Researcher: How does an antibody grip a greasy loop, polar side chains and an acidic tail all at once? That is the problem posed by this site on a DUF2007 domain-containing protein from Bacteroidales.

Target: MKTVILTTFYNNVQAHMLQDLLRNEGIESMLQGELSAQVIASYIPGLGIQVLVFEKDYERAREILKTSFPEEVEG

Starting Fv: VH: EVQLQQSGAELVKPGASVKLSCTASGFTSTIYADHWVKQRPEQGLEWIGRILPYNGFIKYDPKFQGKATITADTSSNSAYLQLSSLTSEDTAVYYCSRADANNYGDYWGQGTLVTVSA VL: DIQMTQSPSSLSASLGGKVTITCKASQDISKYLAWYQHKPGKGPRLLIHYASILRPGIPSRFSGSGSGRDYSFSISNLEPEDIATYYCLQLFRSLTFGGGTKLEIK

The predicted pose of the binder on its target:
């Protein structure tokens, strides 16, 4: 099943908040580039944290993003 | 060896446009962010914006919206900064920088001097 | 937008000494802060990320600390190669550099 990048955040706080909102709507999501306690040393400043969703969910996920994080909408 | 090579210095007239380039060599990654940073004479660093070439997403600092246009060409592993309607305020050194997922790296070019003079 | 106030704007210190530079953010940035060294004619060099994590190859005499809005950067056992301008950079939302601190060694 194909995934696409929904948006990019620079911090885990906003990324996890969006994941929670998506999960509440039954939309699966994944983070790429996420900081955790075990991987902080691998953090790359300025790359960002990508939020990925399945392609089939993209349009619905994008509406949730626009509503909750209008300043973070890309594309 | 990993390198960001920036285009040469520019001397341009007010009102004109200029397009700067930043070409990466030695990188094997497809997931990276290319940033542009401005430094006016005797001033600090200012972030202009960045592009994610793998999906084309672009963000600008609001101060540079309408002034700067960032593009990329993944086939030549290059990023570009175009500055429009040049004024003396645009006289600066412009740096490109790459955040690279595969190399855990923060890389910078040597900068390109743009001088806007009548 | 997030403003970064960096202090002092310049300072002078002796070889072997210690200096401390501070940055204050206009809001909580949750340690999404980096420290850069910039020498004329070269691109900036990343020293520290996530407020306190030293980058590979950077000497341990460089250090960073802080949380919330308040962050500090120190160089101990100052060496001639440390002559540079130092910048904090917030990466919590967008990117904003501090005003810079020019370090001179006498």
């Amino acid at each position: 099943m194909k995934t696409v990048i929904l948006t990019t955040f620079y911090n885990n706080v906003q990324a996890h908040m969006l994941q929670d909102l998506l999960r509440n709507e039954g939309i699966e999501s994944m983070l790429q580039g996420e900081l955790s306690a075990q991987v902080i040393a691998s953090y790359i400043p300025g790359l960002g944290i990508q939020v990925l969703v399945f392609e089939k969910d993209y349009e619905r996920a994008r509406e949730i993003l626009k509503t909750s994080f209008p300043e973070e909408v890309e594309g | 060896e990993v390198q960001l090579q920036q285009s040469g210095a520019e001397l341009v007239k007010p009102g004109a446009s200029v397009k700067l380039s930043c070409t990466a060599s030695g990188f094997t990654s497809t997931i990276y962010a290319d940033h542009w940073v401005k430094q006016r004479p005797e001033q600090g660093l200012e972030w202009i914006g960045r592009i994610l070439p793998y999906n084309g997403f672009i963000k600008y600092d609001p101060k540079f919206q309408g002034k700067a246009t960032i593009t990329a060409d993944t086939s030549s592993n290059s990023a570009y900064l175009q500055l429009s309607s040049l004024t003396s305020e645009d006289t600066a050194v412009y740096y490109c920088s790459r955040a690279d997922a595969n190399n855990y790296g923060d890389y910078w070019g040597q900068g390109t001097l743009v001088t806007v003079s009548a | 937008d997030i403003q970064m106030t960096q202090s002092p704007s310049s300072l002078s210190a002796s070889l072997g000494g210690k200096v401390t530079i501070t940055c204050k953010a206009s809001q909580d940035i949750s340690k999404y802060l980096a420290w850069y060294q910039h020498k004329p004619g070269k691109g900036p060099r990343l020293l520290i990320h996530y407020a306190s994590i030293l980058r590979p190859g950077i000497p341990s005499r460089f250090s960073g600390s802080g949380s919330g809005r308040d962050y500090s950067f120190s160089i101990s056992n100052l060496e001639p190669e440390d002559i540079a301008t130092y910048y904090c950079l917030q990466l919590f939302r967008s990117l904003t550099f501090g005003g810079g601190t020019k370090l001179e060694i006498k």

Heavy (HC) and light (LC) chains are each numbered sequentially; unprefixed residues are the target's.

Modeller: Every structure and outcome here is computed, not measured. Each candidate is compared with the reference, the best design so far.

Researcher: HC Tyr104 in CDR-H3 touches Ser42 and Ile44, framework LC His49 touches Pro45, and LC Phe92 in CDR-L3 meets Asn11. Does HC p.Tyr104Leu/LC p.His49Phe/p.Phe92His sacrifice binding strength?

Modeller: Yes, predicted strength falls. No reliable pose emerges to explain why.

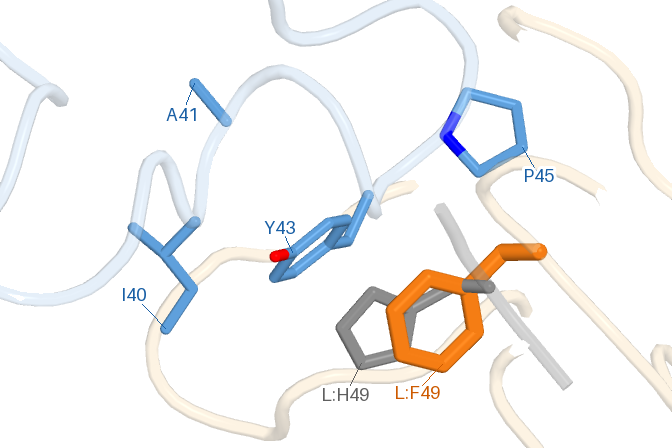
LC p.His49Phe near Tyr43 and Pro45, with the old side chain gray, the new orange and the target blue. Only one of the repeated predictions is pictured each time, with dashes for its possible hydrogen bonds; the text follows the consensus of the predictions, so the two can differ.

Researcher: HC Ala99 in CDR-H3 lies against Gly46 and Leu47. Rate HC p.Ala99Ile/LC p.Phe92Tyr for affinity.

Modeller: Negative, by prediction. The pose is uncertain, but branched isoleucine may crowd that loop.

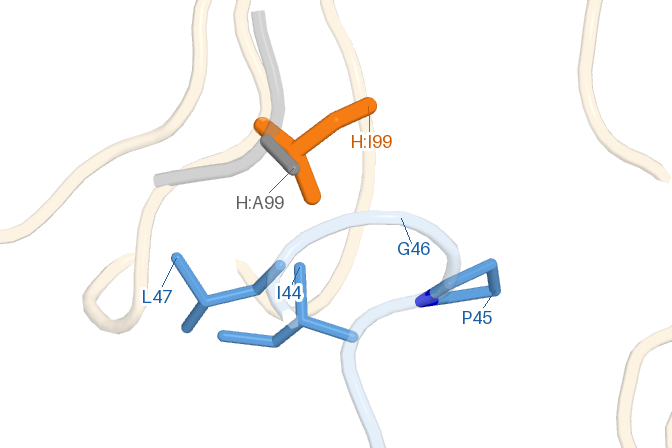
HC p.Ala99Ile overlaid on the earlier pose near Gly46 and Leu47.

Researcher: HC His35 in CDR-H1 hydrogen-bonds to Gly46's backbone; HC Tyr54 in CDR-H2 touches Ile5. Can I order HC p.His35Ile/p.Tyr54Asp without losing binding?

Modeller: No, predicted binding drops, with no dependable pose. Isoleucine's side chain cannot hydrogen-bond, which may contribute.

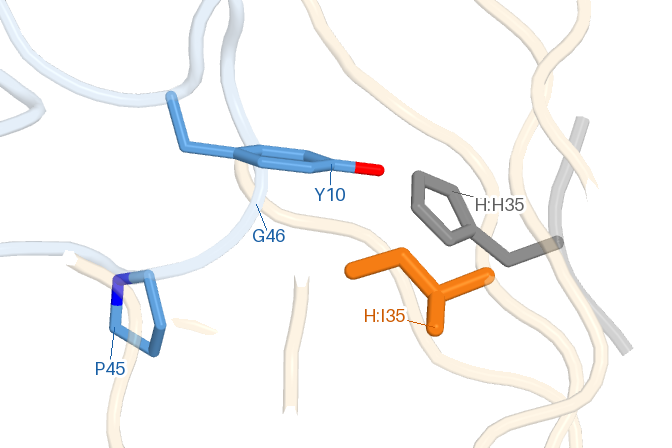
HC p.His35Ile near Tyr10, Pro45 and Gly46.

Researcher: HC Phe57 in CDR-H2 covers Glu74 and Gly75. Evaluate HC p.Phe57Ile/p.Tyr104Asp/LC p.His49Leu.

Modeller: Computed affinity decreases. Placement is unclear, though aspartate plausibly suits greasy Ile44 poorly.

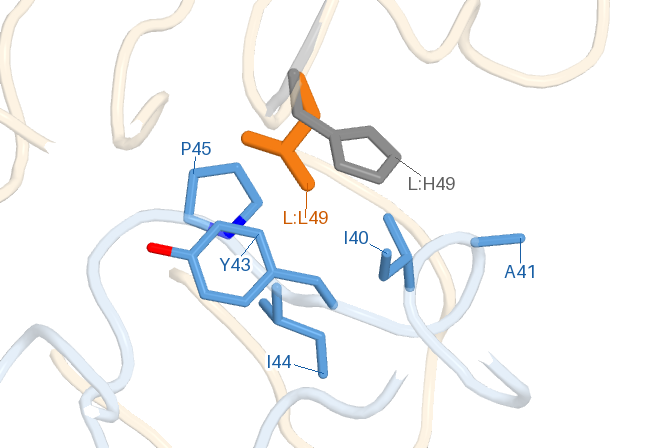
LC p.His49Leu overlaid on the earlier pose near Tyr43 and Pro45.

Researcher: LC Arg55 in CDR-L2 grazes Tyr43. Would HC p.His35Lys/p.Tyr104Leu/LC p.Arg55Leu be worth keeping?

Modeller: Not especially; predicted binding barely changes. In a different pose, HC Lys35 bonds to Val39's backbone, HC Leu104 touches Ser42, and LC Leu55 has no lasting partner. The new contacts may offset the old.

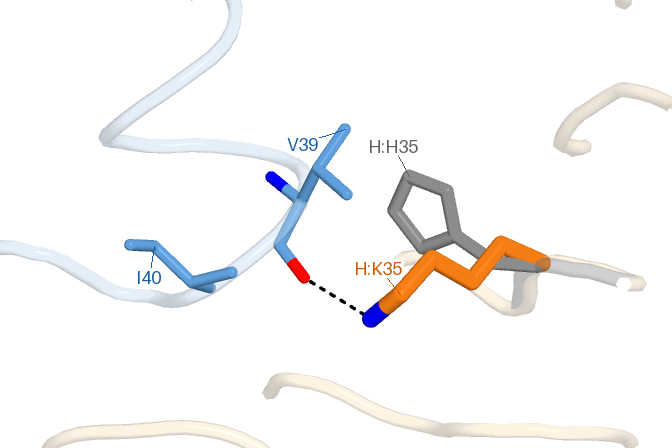
HC p.His35Lys near Val39 and Ile40, with the old binder overlaid on the new pose.

Researcher: LC Tyr32 in CDR-L1 touches Tyr10, Asn11, Leu35 and Tyr43 and bonds to Asn12's backbone; LC Leu95 in CDR-L3 touches Tyr10. Is HC p.Tyr54Lys/LC p.Tyr32Thr/p.Leu95Pro worth pursuing?

Modeller: Not for binding, which is modelled as about unchanged. The new residues make little contact, and other bonds to Tyr10 and Asn11 vanish. HC Asn55 and HC Phe57 reach Ile5, perhaps compensating.

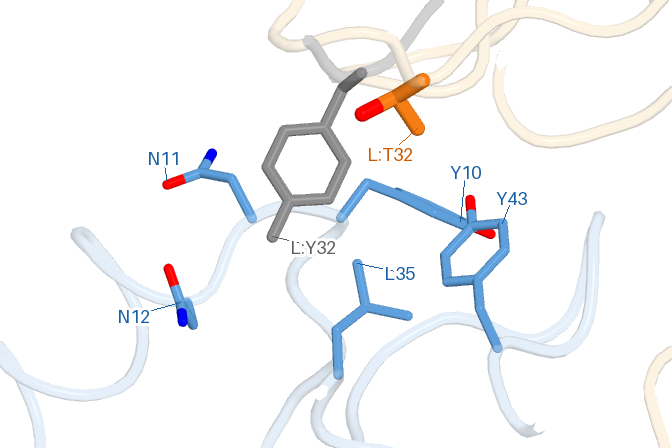
LC p.Tyr32Thr near Tyr10, Asn11 and Tyr43.

Researcher: HC Ile31 in CDR-H1 brushes Leu47; LC Leu91 in CDR-L3 rests on Pro45. Does HC p.Ile31Tyr/LC p.Tyr32Leu/p.Leu91Lys sacrifice strength?

Modeller: Yes, predicted strength declines. The pose is unresolved, but burying a charge against Pro45 could be costly.

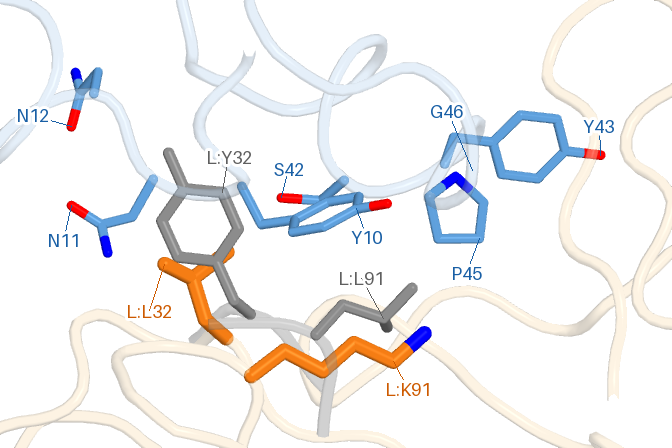
LC p.Tyr32Leu/p.Leu91Lys near Asn11, Tyr43 and Pro45.

Researcher: HC Ala99 and LC Leu91 both meet the Pro45–Leu47 loop, while LC Phe92 bonds through its backbone to Asn11. Rate HC p.Ala99Pro/LC p.Leu91Phe/p.Phe92Trp.

Modeller: Positive, by prediction; this becomes the reference. HC Pro99 keeps Gly46 and Leu47, LC Phe91 spans Tyr43 to Pro45, and LC Trp92 retains the bond while adding Val13 and Gln14. Broader aromatic packing probably helps, though no replacement is tested alone.

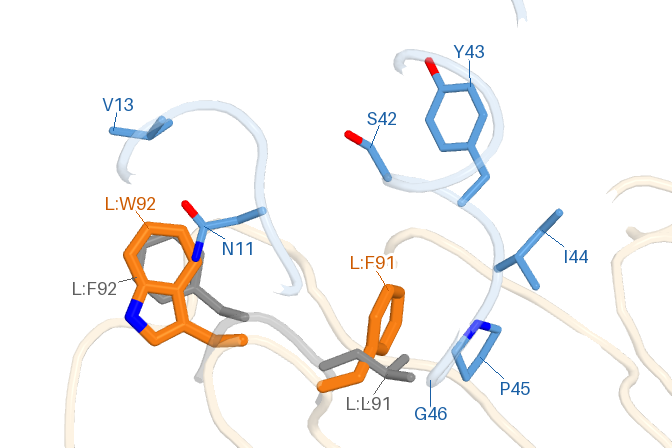
LC p.Leu91Phe/p.Phe92Trp near Asn11, Val13 and Pro45.

Researcher: LC Tyr32 now touches just Asn11, and HC Tyr54 still meets Ile5. Can I order HC p.Tyr54Gln/LC p.Tyr32Trp without losing binding?

Modeller: Yes, binding is expected to improve, and both carry forward. HC Gln54 lets go of the target, but LC Trp32 covers Asn11, Val13, Ser42 and Tyr43, and HC Lys59 gains a bond to Thr8's backbone. The larger ring may bridge the two helices.

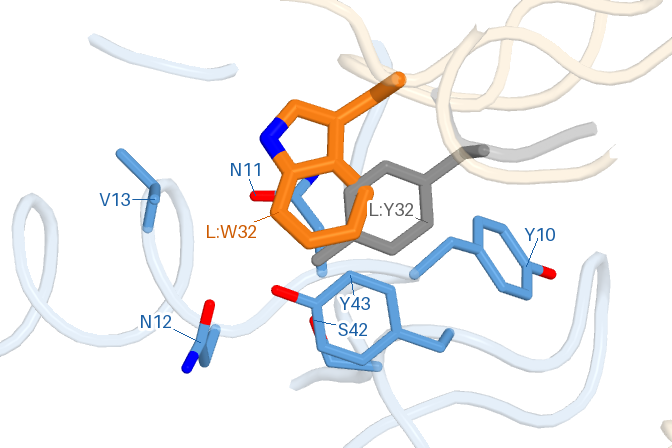
LC p.Tyr32Trp near Asn11, Val13, Ser42 and Tyr43.

Researcher: HC Tyr104 now only grazes Ile44; the backbone of LC Ser94 in CDR-L3 bonds to Glu72. Evaluate HC p.Tyr104Met/LC p.Ser94Met.

Modeller: Predicted affinity decreases. HC Met104 still grazes Ile44, while LC Met94 keeps the bond and adds packing against Glu71 and Glu72. These contacts don't explain the loss.

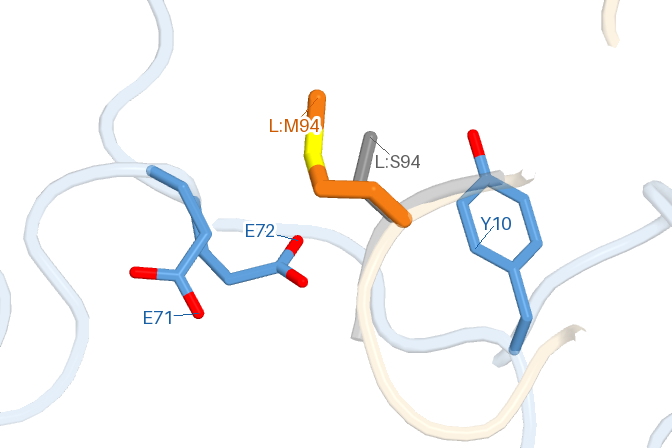
LC p.Ser94Met near Tyr10, Glu71 and Glu72.

Researcher: HC Ile31 has no stable partner, and HC Ile58 in CDR-H2 pairs backbones with Gly75. LC Arg93 in CDR-L3 contacts Gln14 and Phe69 and salt-bridges Glu71. Would HC p.Ile31Arg/p.Ile58Thr/LC p.Arg93Gly be worth keeping?

Modeller: No, modelled binding declines sharply. HC Arg31 bonds to the Gln32 and Gly48 backbones, but the Gly75 pairing and the salt bridge disappear, as does HC Arg50's bond to Tyr10. Those losses probably outweigh the gain.

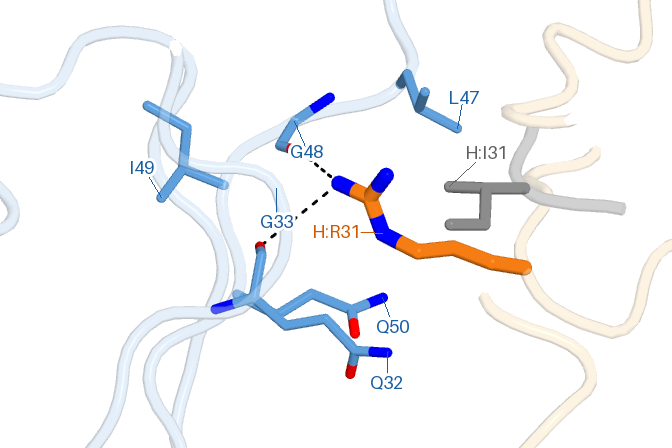
HC p.Ile31Arg near Gln32, Leu47 and Gly48.

Researcher: HC Phe57 now touches Ile5 as well as the tail, HC Pro99 meets Gly46 and Leu47, and LC Arg93 holds Glu71. Is HC p.Phe57His/p.Pro99Thr/LC p.Arg93Leu worth pursuing?

Modeller: No, it is predicted to bind far worse, without a credible pose. Removing the arginine's charge is again a suspect, as is losing proline's fit.

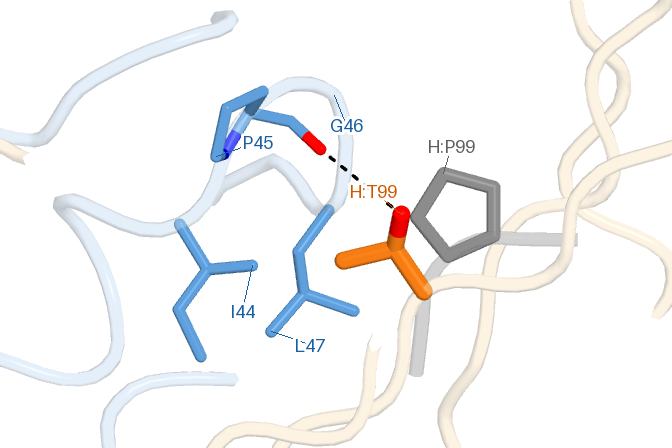
HC p.Pro99Thr near Gly46 and Leu47.

Researcher: HC Ala33 in CDR-H1 brushes Gly46; LC Tyr50 in CDR-L2 rests on Tyr43. Does HC p.Ala33Glu/p.Phe57Leu/LC p.Tyr50Glu sacrifice strength?

Modeller: No, predicted strength improves, making this the reference. HC Glu33 hydrogen-bonds to Thr8 and Tyr10, and LC Arg93 gains Ser68's backbone, while HC Leu57 and LC Glu50 only skim the target. A carboxylate suits those two hydroxyls, which may explain the gain.

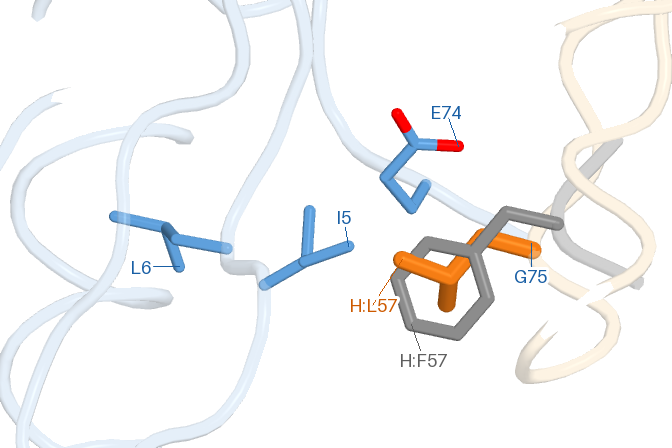
HC p.Phe57Leu near Leu6, Glu74 and Gly75.

Researcher: HC Gly105 in CDR-H3 grazes Ile44, and LC Ser94 now grazes Tyr10. Rate HC p.Gly105Leu/LC p.Ser94Asp.

Modeller: Strongly negative, by prediction. No pose is trustworthy, but leucine may crowd the loop, and aspartate may repel Glu71 and Glu72.

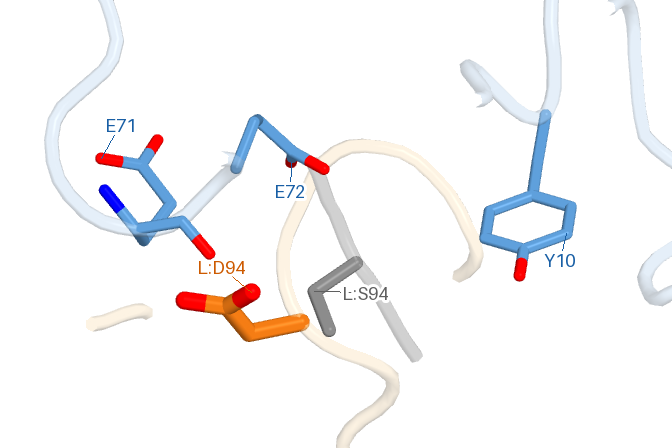
LC p.Ser94Asp overlaid on the earlier pose near Glu71 and Glu72.

Researcher: HC Leu52 in CDR-H2 rests on Ile5, and HC Ile58 now just brushes the tail. Can I order HC p.Leu52Glu/p.Ile58Val/p.Pro99Gly without losing binding?

Modeller: No, predicted binding drops steeply, and the pose is uncertain. Glutamate is a poor partner for Ile5, and glycine may loosen CDR-H3.

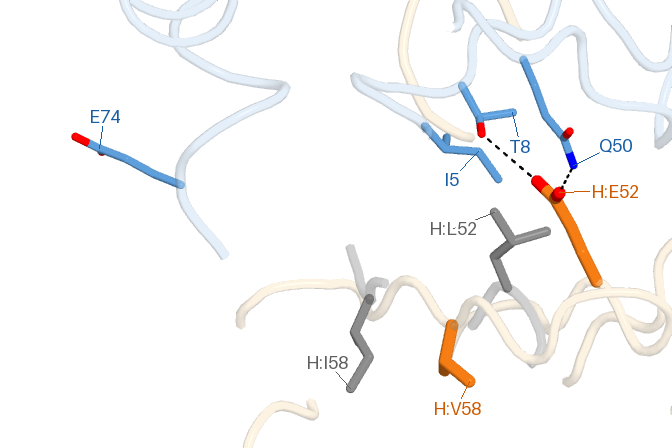
HC p.Leu52Glu/p.Ile58Val near Ile5, Thr8 and Glu74.

Researcher: HC Arg50 in CDR-H2 bonds to Thr8; LC Phe91 touches Tyr10 and Pro45, its backbone bonding to Asn11. Evaluate HC p.Arg50Gly/p.Ile58Leu/LC p.Phe91Trp.

Modeller: Computed affinity decreases greatly, with no convincing placement. Glycine gives up the arginine's bond, and tryptophan may be too large here.

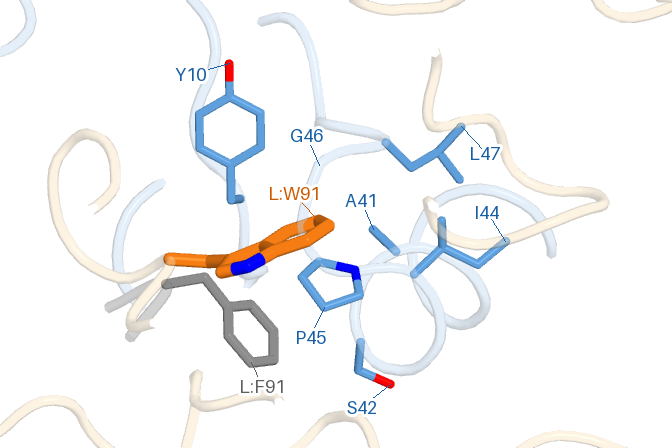
LC p.Phe91Trp overlaid on the earlier pose near Tyr10 and Pro45.

Researcher: HC Glu33 bonds to Thr8 and Tyr10, and both LC Phe91 and LC Leu95 lean on that tyrosine. Would HC p.Glu33Gln/LC p.Phe91Gln/p.Leu95Ile be worth keeping?

Modeller: No, predicted binding is far weaker. HC Gln33 keeps both bonds and LC Ile95 keeps Tyr10, but LC Gln91 retains only Pro45, and several contacts elsewhere fade. Losing the ring is a plausible cause, though the lost charge could matter too.

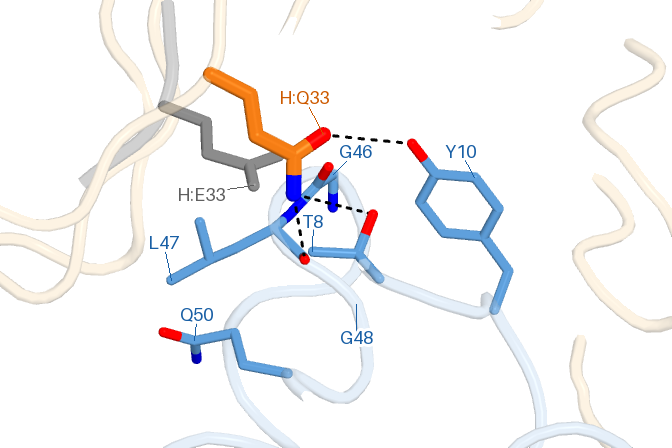
HC p.Glu33Gln near Thr8, Tyr10 and Leu47.

Researcher: Which design comes out best?

Modeller: The one carrying HC p.Ala33Glu/p.Tyr54Gln/p.Phe57Leu/p.Ala99Pro/LC p.Tyr32Trp/p.Tyr50Glu/p.Leu91Phe/p.Phe92Trp. It is predicted to bind far better than the start, with moderate confidence in its interface.

Final Fv: VH: EVQLQQSGAELVKPGASVKLSCTASGFTSTIYEDHWVKQRPEQGLEWIGRILPQNGLIKYDPKFQGKATITADTSSNSAYLQLSSLTSEDTAVYYCSRPDANNYGDYWGQGTLVTVSA VL: DIQMTQSPSSLSASLGGKVTITCKASQDISKWLAWYQHKPGKGPRLLIHEASILRPGIPSRFSGSGSGRDYSFSISNLEPEDIATYYCLQFWRSLTFGGGTKLEIK

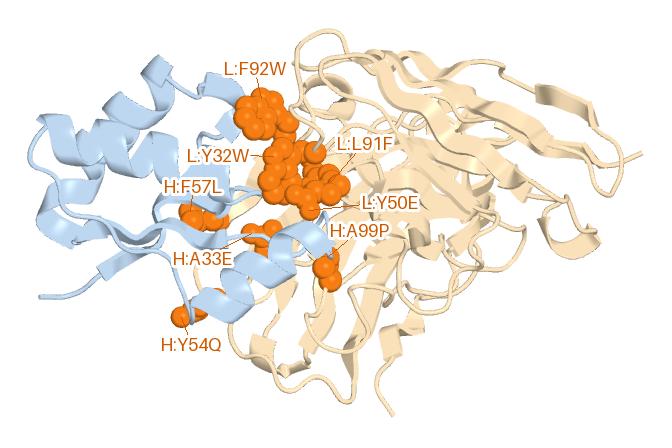
The final complex, with the target pale blue, the binder pale orange and changed side chains as orange spheres.

Researcher: What does this target want from a binder?

Modeller: The predictions favor nonpolar packing around the Pro45–Leu47 loop, from compact HC Pro99 and aromatic LC Phe91, with HC His35 bonding to Gly46. They favor tryptophans at LC 32 and 92 around Asn11 and Val13, and HC Leu52 against Ile5. Thr8 and Tyr10 take hydrogen bonds, from HC Glu33 to both and HC Arg50 to Thr8, while Glu71 and Glu72 pair with positive LC Arg93 and HC Lys59.

They disfavor removing those arginines, putting charge against greasy residues, adding acid near the tail, or placing branched side chains at HC 99. Because replacements always come in groups, each single-position preference remains an inference.